# Reading a nanobody interface on a bacterial ribosomal-family protein

The target is a bacterial protein containing a ribosomal protein eL8/eL30/eS12/Gadd45 domain, and the sequence here may be just that domain. The site combines a short strand, a helical face and adjoining loops. The binder is a 124-residue nanobody.

Target sequence: MNEAKIRTLLGLARRARKLAVGASAVEAHLRKQAIYLILLAEDAGANKERKLQNQLTSLQLKCPVIRYANKHDLGEILNHPDVAIIGVLDRHFADGIIMHAHFDGK

Starting nanobody: QVQLVESGGGLVQTGDSLRLSCAASGRIFLIQVMGWFRQAPGKERELVAAILVGSPLTYYADFAKGRFTISRDNAKNMLYLRMSSLKPEDTAVYYCAAATEIRGLGRAKYYDYWGQGTQVTVSS

Predicted complex (target, then binder):
């Protein structure tokens, strides 16, 4: 995982207003089919993950989901109190984050 | 649970093409990544290619770029690996694999489900 690149992409996506921050914003944008990637804090808890999976199933969406950081770290990156869930609203930012999350040096 | 069943392996000659298939069944809605790994005798399993279920994003090992193509048929829950310009060094058991998390796509340990493997042998 390339933490520096992911933090940079999240910062750029926030400035471009291409993030849905928090459960309510994510739900609204899922209904619009406007989310290309969901980031879930590693300490978000099983109930939050279950609710997310139920939403995706109900809407018949196969949106990629990545566990990343913790609620506090996401909050610091986004200048927001503890953030459990983020939706990425742009395909290029989403693809960039996915690629750097799984970088193995090749 | 998820079950993966590979098919399409066999003996071929250098320069030939071959298409591997993998049928997925069970709780497949949990799957976010599918991939092909290979293992030659005495070697560790290595990634050949991976594809995301919810995105057109694909990833290829360097040796596979330009020769191999990973694809999916969502309606049939099938994963494919089209291999062309085969070489003796491609001889291995090829495994279909699936993961419930998008994490470490090149690392076998992050894949939760595995097929039994299909032998590909490329003669000179």
């Amino acid at each position: 995982m390339n933490e520096a690149k992911i933090r940079t992409l999240l910062g750029l996506a926030r400035r471009a207003r291409k993030l849905a921050v928090g459960a309510s914003a994510v739900e609204a944008h899922l209904r619009k089919q406007a989310i290309y990637l969901i980031l879930l804090a590693e300490d978000a808890g099983a109930n939050k993950e279950r609710k997310l999976q139920n939403q995706l199933t109900s809407l018949q969406l196969k949106c990629p989901v990545i566990r990343y950081a913790n609620k506090h770290d996401l909050g610091e990156i986004l200048n927001h109190p503890d953030v459990a869930i983020i939706g990425v609203l742009d395909r290029h930012f989403a693809d960039g984050i996915i690629m750097h999350a799984h970088f193995d040096g090749k | 649970q998820v079950q993966l069943v590979e098919s399409g392996g066999g003996l071929v000659q250098t320069g030939d093409s071959l298409r591997l298939s993998c049928a997925a069944s069970g709780r497949i809605f949990l799957i976010q990544v599918m991939g092909w790994f290979r293992q030659a005798p005495g070697k560790e399993r290595e990634l050949v290619a991976a594809i995301l279920v919810g995105s057109p994003l694909t990833y290829y090992a360097d040796f596979a770029k330009g020769r191999f193509t990973i694809s999916r048929d969502n309606a049939k829950n099938m994963l494919y690996l089209r291999m062309s310009s085969l070489k003796p060094e491609d001889t291995a058991v090829y495994y279909c694999a699936a993961a419930t998390e998008i994490r470490g796509l090149g690392r076998a340990k992050y894949y939760d489900y595995w097929g039994q493997g299909t032998q590909v042998t490329v003669s000179s």

Numbering runs sequentially along each chain, without an antibody scheme. Every structure and binding outcome here is computed, and none is measured.

On the target, the strand spans Val65 to Arg67, just after Lys62 and Pro64. The helical face includes Asp95, Ile98, Met99 and His102, with Asp104 in the loop beyond. Each round compares a variant with the baseline, the best design up to that point.

## The target's strand and the binder's CDR3

Is p.Gln32Arg/p.Gly54Lys predicted to bind tighter, looser or the same? Far looser. In the baseline, CDR1's Gln32 rests against target Val65 and hydrogen-bonds to its backbone, while CDR2's Gly54 grazes target Lys62 and Pro64. The variant has no reliable pose. Added bulk and positive charge near that lysine may be responsible, but the two replacements cannot be separated.

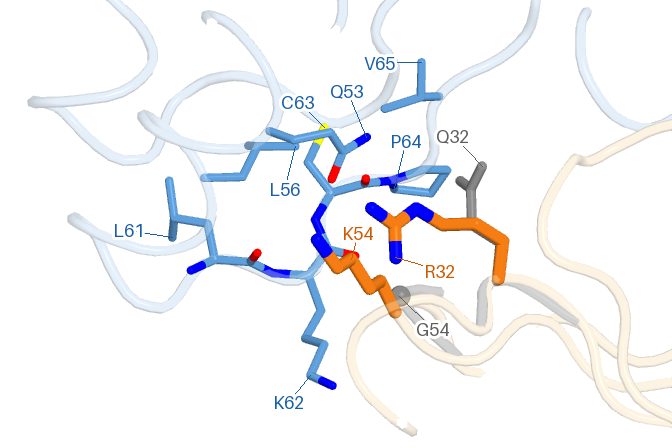
The p.Gln32Arg/p.Gly54Lys variant laid onto the earlier pose near target Lys62, Pro64 and Val65, with old side chains gray, new ones orange and target residues blue. Only one of the repeated predictions is pictured each time, with dashes for its possible hydrogen bonds; some don't hold up in repeat predictions, and the text doesn't count them.

What verdict describes the predicted effect of p.Gly104Arg? Decline. The binder's Gly104, in CDR3, brushes target His102 and Asp104, and with arginine the complex becomes uncertain. A nearby acid might seem inviting, but the loop may need glycine's small size or flexibility.

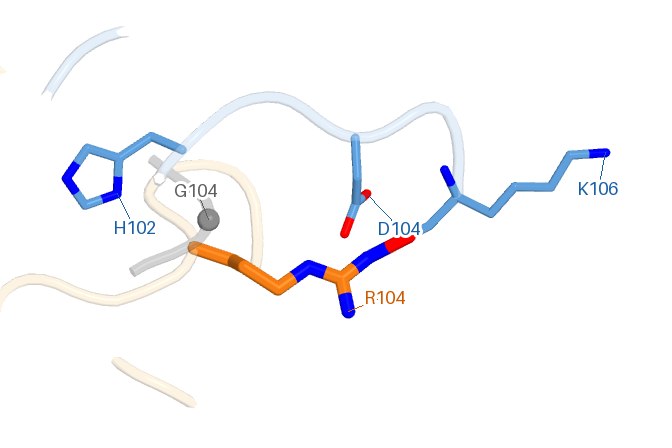
The p.Gly104Arg replacement beside target His102, Asp104 and Lys106.

Would p.Leu105His hurt how the binder holds the target? No, the model shows little effect. CDR3's Leu105 lies against target His102, whereas histidine links to it backbone to backbone. Binder Ala50 also gains contact with target Phe103. The gains and loss seem to balance, and the baseline keeps leucine.

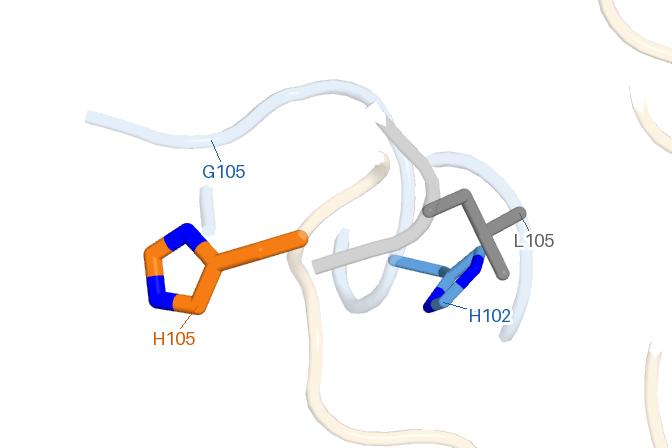
The p.Leu105His replacement near target His102 and Gly105, with the old binder laid onto the new pose.

What is the verdict on p.Arg103Lys/p.Gly106Asp? Detrimental, by prediction. In CDR3, Arg103 only skims target His102, while Gly106 hydrogen-bonds through its backbone to target Asp104. The variant cannot be placed with confidence. Setting one aspartate beside another is a plausible cause, though it is not tested alone.

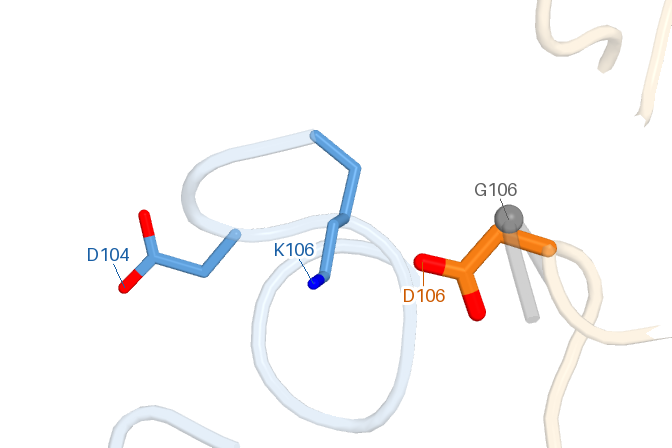
The p.Gly106Asp replacement beside target Asp104 and Lys106.

## CDR2 and the edges of CDR3

Does p.Leu52Ile/p.Arg103Lys come out tighter, looser or the same? Tighter in the model, and this pair becomes the baseline. CDR2's Leu52 leans on target Ile98, and isoleucine reaches both Ile98 and Pro64. Binder Lys103 stays peripheral, near target Ala101 and His102.

Elsewhere, binder Gly104 gains a backbone hydrogen bond with target His102, and binder Arg107 forms a salt bridge with target Asp104, although binder Ile102 loses target Pro64. Isoleucine's branching may suit this nonpolar patch, but neither replacement earns the credit alone.

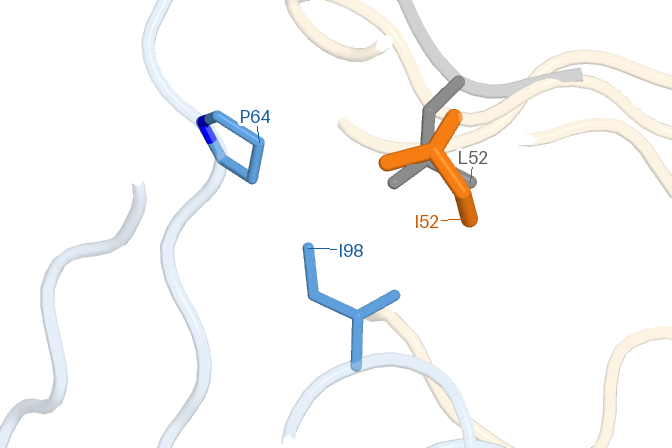
The p.Leu52Ile replacement beside target Pro64 and Ile98.

What does p.Glu101Gln do to predicted binding? Nothing, or nearly so. CDR3's Glu101 has only a glancing contact with target Arg67, and glutamine has no lasting contact at all. The negative charge seems dispensable when side-chain length is preserved. Glutamate stays.

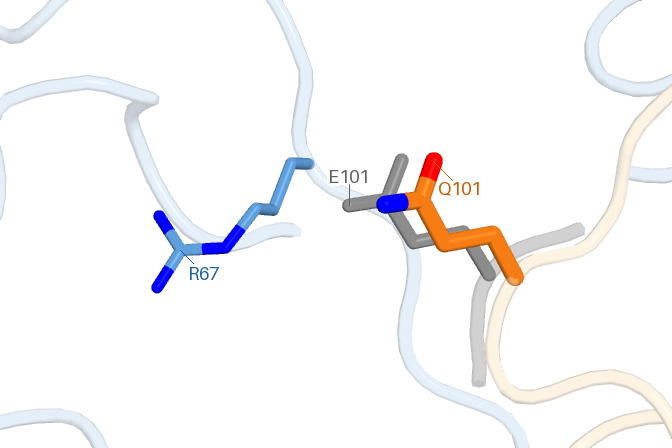
The p.Glu101Gln replacement near target Arg67.

Would p.Gly54Gln weaken the hold? Yes, it is predicted to hurt badly. Binder Gly54 sits just off target Lys62 and Pro64, and glutamine leaves no dependable pose. Since this replacement is single and uncharged, it suggests that CDR2 lacks room here or needs a backbone shape that favors glycine.

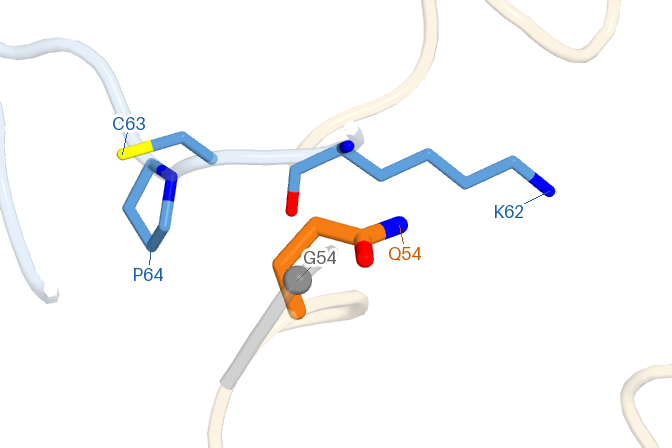
The p.Gly54Gln replacement beside target Lys62, Cys63 and Pro64.

How should we judge p.Tyr110Arg? As neutral in the prediction. CDR3's Tyr110 is at the fringe of target Asp104, and arginine makes no stable contact with the target. An opposite charge nearby does not guarantee a salt bridge. The baseline keeps tyrosine.

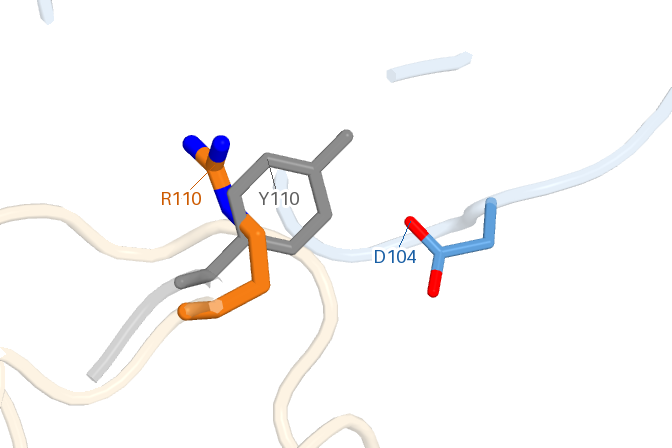
The p.Tyr110Arg replacement near target Asp104.

Will p.Ile52Arg bind tighter, looser or the same? Much looser, the model predicts. Binder Ile52 nestles against target Pro64 and Ile98, and with arginine no trustworthy arrangement emerges. This patch accepts leucine and isoleucine, so it probably cannot accommodate a long, charged side chain.

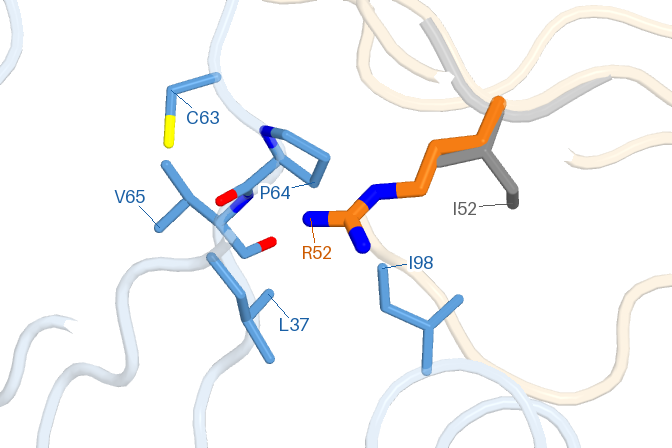
The p.Ile52Arg variant laid onto the earlier pose, near target Pro64, Val65 and Ile98.

## CDR1 and the rim of the site

Which word sums up the computed change from p.Leu30Arg? None. CDR1's Leu30 has no persistent partner, while arginine forms a salt bridge with target Glu49. Exposed salt bridges compete with water, which may explain why this one adds so little. Leucine stays.

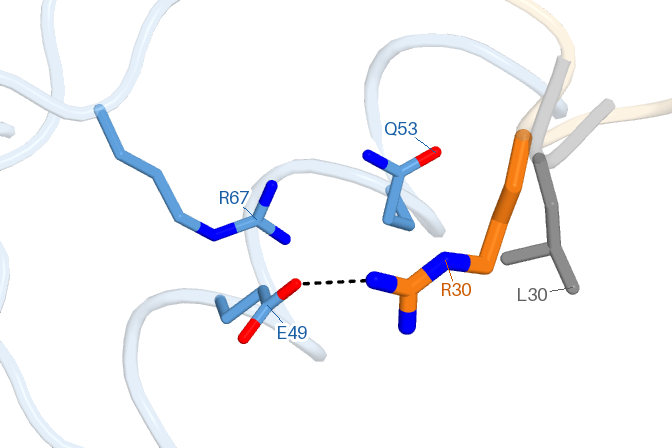
The p.Leu30Arg replacement near target Glu49, Gln53 and Arg67.

Would p.Phe29Met hurt binding? No, it is predicted to help, and it joins the baseline. CDR1's Phe29 merely brushes target Gln53 and Thr57, whereas methionine settles against target Lys62. Binder Asn77, in the framework, also gains a hydrogen bond to that lysine. A flexible side chain may fit this rim more easily than a rigid ring.

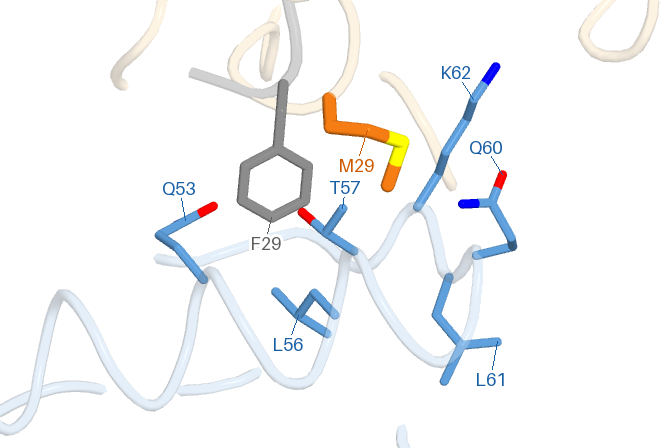
The p.Phe29Met replacement among target Gln53, Thr57, Gln60 and Lys62.

## The helical face and its neighbors

What verdict does p.Ser55Phe/p.Leu105Ile receive? Strongly detrimental, as modelled. CDR2's Ser55 lies lightly against target Pro64, Asp95 and Ile98, while binder Leu105 rests on target His102. The variant's placement is unresolved. Phenylalanine may crowd CDR2, or isoleucine may fit CDR3 poorly, and the pair cannot tell us which.

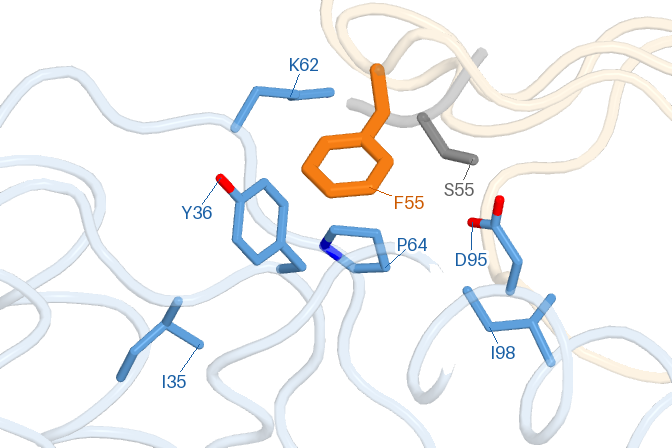
The p.Ser55Phe replacement near target Pro64, Asp95 and Ile98.

Is p.Leu105Tyr tighter, looser or the same? Looser, by prediction. Like leucine, the tyrosine contacts target His102, and it adds a backbone hydrogen bond there. Binder Ser55 also gains a hydrogen bond to target Asp95. However, binder Tyr59 loses both its hydrogen bond and its packing with target His102, and binder Arg107 loses packing against target Asp104. Because the smaller histidine is tolerated, tyrosine's size may be what unsettles these neighbors.

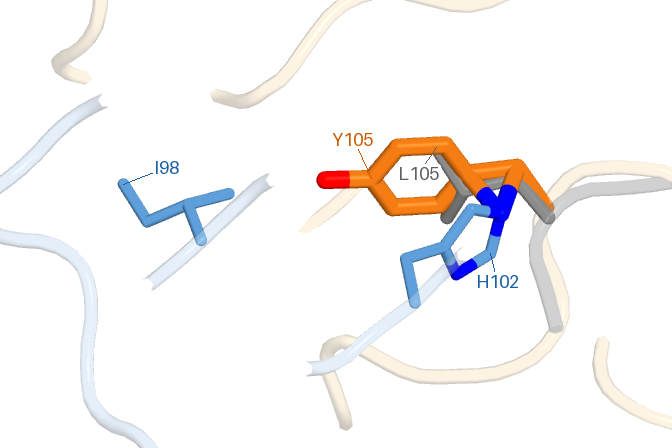
The p.Leu105Tyr replacement beside target Ile98 and His102.

What verdict fits the predicted result of p.Gly54Ile/p.Ile102Thr? Decline, and a steep one. Binder Gly54 borders target Lys62 and Pro64, and CDR3's Ile102 lies against target Pro64 and Ile66 in this comparison. No convincing pose remains. Threonine offers less nonpolar surface, but losing Gly54 could be enough, as glutamine there suggests.

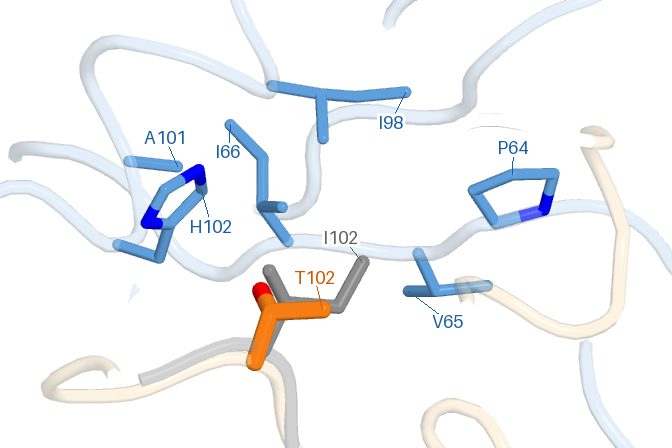
The p.Ile102Thr replacement near target Pro64, Ile66 and His102, with the variant laid onto the earlier pose.

Would p.Glu101Asn harm binding? Yes, severely, according to the prediction. The faint contact between binder Glu101 and target Arg67 disappears, but it also disappears with the tolerated glutamine, so contacts do not explain the result. The shorter side chain might alter CDR3's shape.

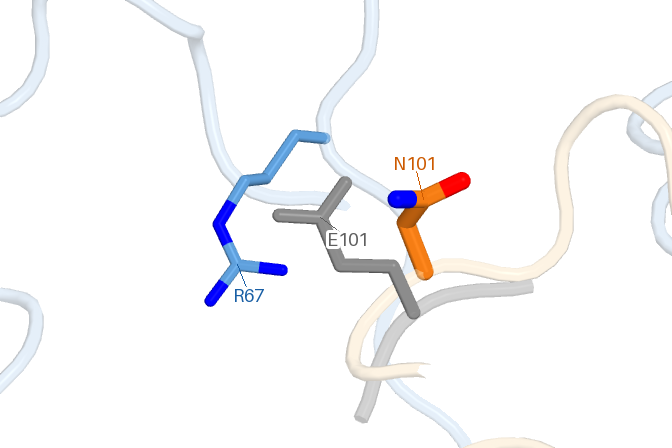
The p.Glu101Asn replacement near target Arg67.

Where does the verdict fall on p.Leu57Met/p.Leu105Val? Detrimental, in the model. CDR2's Leu57 contacts target Asp95 and Ile98, and methionine keeps both while adding Met99. Binder Val105 still meets target His102, as leucine does. These contacts give no clear reason for the loss, and neither replacement can be singled out.

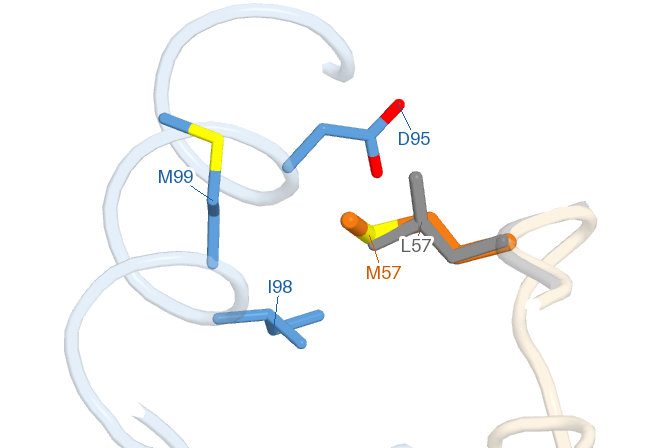
The p.Leu57Met replacement beside target Asp95, Ile98 and Met99.

Does p.Ala50Trp make binding tighter, looser or the same? Tighter, as computed, so it enters the baseline. CDR2's Ala50 makes no regular contact, while tryptophan reaches target Met99 and His102. Binder Leu57 gains contact with that methionine, and binder Ile102 with that histidine.

In exchange, binder Met29 loses target Lys62, binder Gln32 loses target Pro64, and binder Tyr59 loses its hydrogen bond to target His102. The broad ring appears to cover enough of the helix to outweigh these losses.

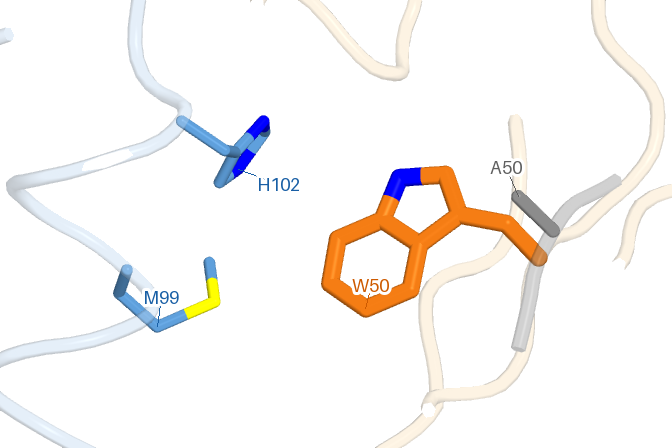
The p.Ala50Trp replacement beside target Met99 and His102.

What change is predicted for p.Trp50Glu? None, to speak of. Glutamate gives up target Met99 but keeps contact with His102 and hydrogen-bonds to it. Binder Met29 gains target Thr57, Gln60 and Lys62. Meanwhile, binder Gly104 and Leu105 lose their respective backbone bond and packing with target His102, and binder Arg107 loses its salt bridge to target Asp104. Position 50 thus seems able to engage the histidine through quite different chemistries. Tryptophan stays.

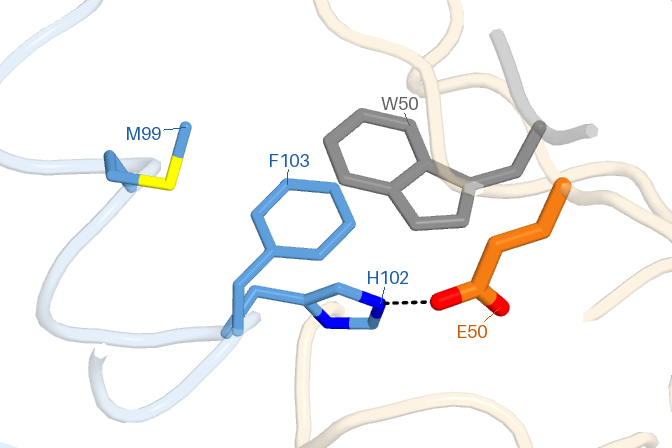
The p.Trp50Glu replacement beside target Met99, His102 and Phe103.

## What the predictions favor on this target

The best design carries p.Phe29Met/p.Ala50Trp/p.Leu52Ile/p.Arg103Lys. It is predicted to bind far better than the starting nanobody, with a confidently modelled interface.

Final nanobody: QVQLVESGGGLVQTGDSLRLSCAASGRIMLIQVMGWFRQAPGKERELVAWIIVGSPLTYYADFAKGRFTISRDNAKNMLYLRMSSLKPEDTAVYYCAAATEIKGLGRAKYYDYWGQGTQVTVSS

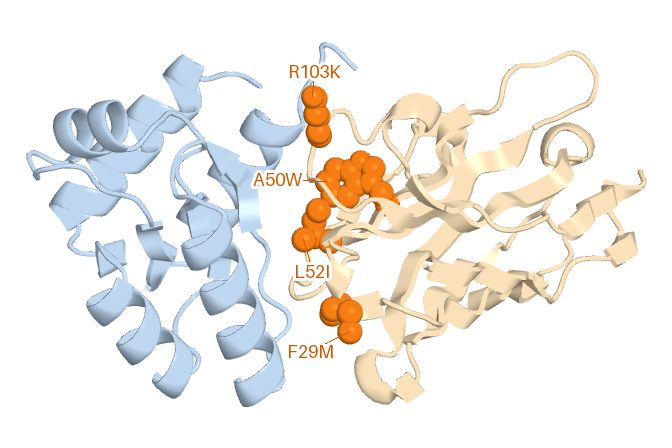
The whole final complex, with the target pale blue, the binder pale orange and side chains that differ from the start as orange spheres.

The predictions favor nonpolar coverage at the center. Binder Ile52 meets target Pro64 and Ile98, binder Leu57 lies along target Asp95, Ile98 and Met99, and binder Ile102 spans target Ile66 and His102. That histidine is a hub, also engaged by binder Trp50, Leu105 and the backbone of Gly104. Position 50 favors a side chain that reaches it, with tryptophan and glutamate faring similarly. Position 105 takes leucine or histidine better than tyrosine.

Polar contacts surround this center. Binder Gln32 hydrogen-bonds to the backbone of target Val65, and binder Asn77 to target Lys62. Binder Arg107 pairs with target Asp104, and binder Glu101 now pairs with target Arg67, although glutamine serves about as well in the earlier comparison. Methionine is favored over phenylalanine at binder position 29, even though its contact with target Lys62 does not persist.

The predictions argue against replacing the binder's Gly54 or Gly104, putting arginine at position 52, or shortening position 101 to asparagine. Aspartate at binder position 106 and phenylalanine at 55 are suspect, though seen only in pairs. Arginine at the binder's outlying positions 30 and 110 brings no predicted gain, so the design is best served by close fit to the helix and by preserving the loops that deliver it.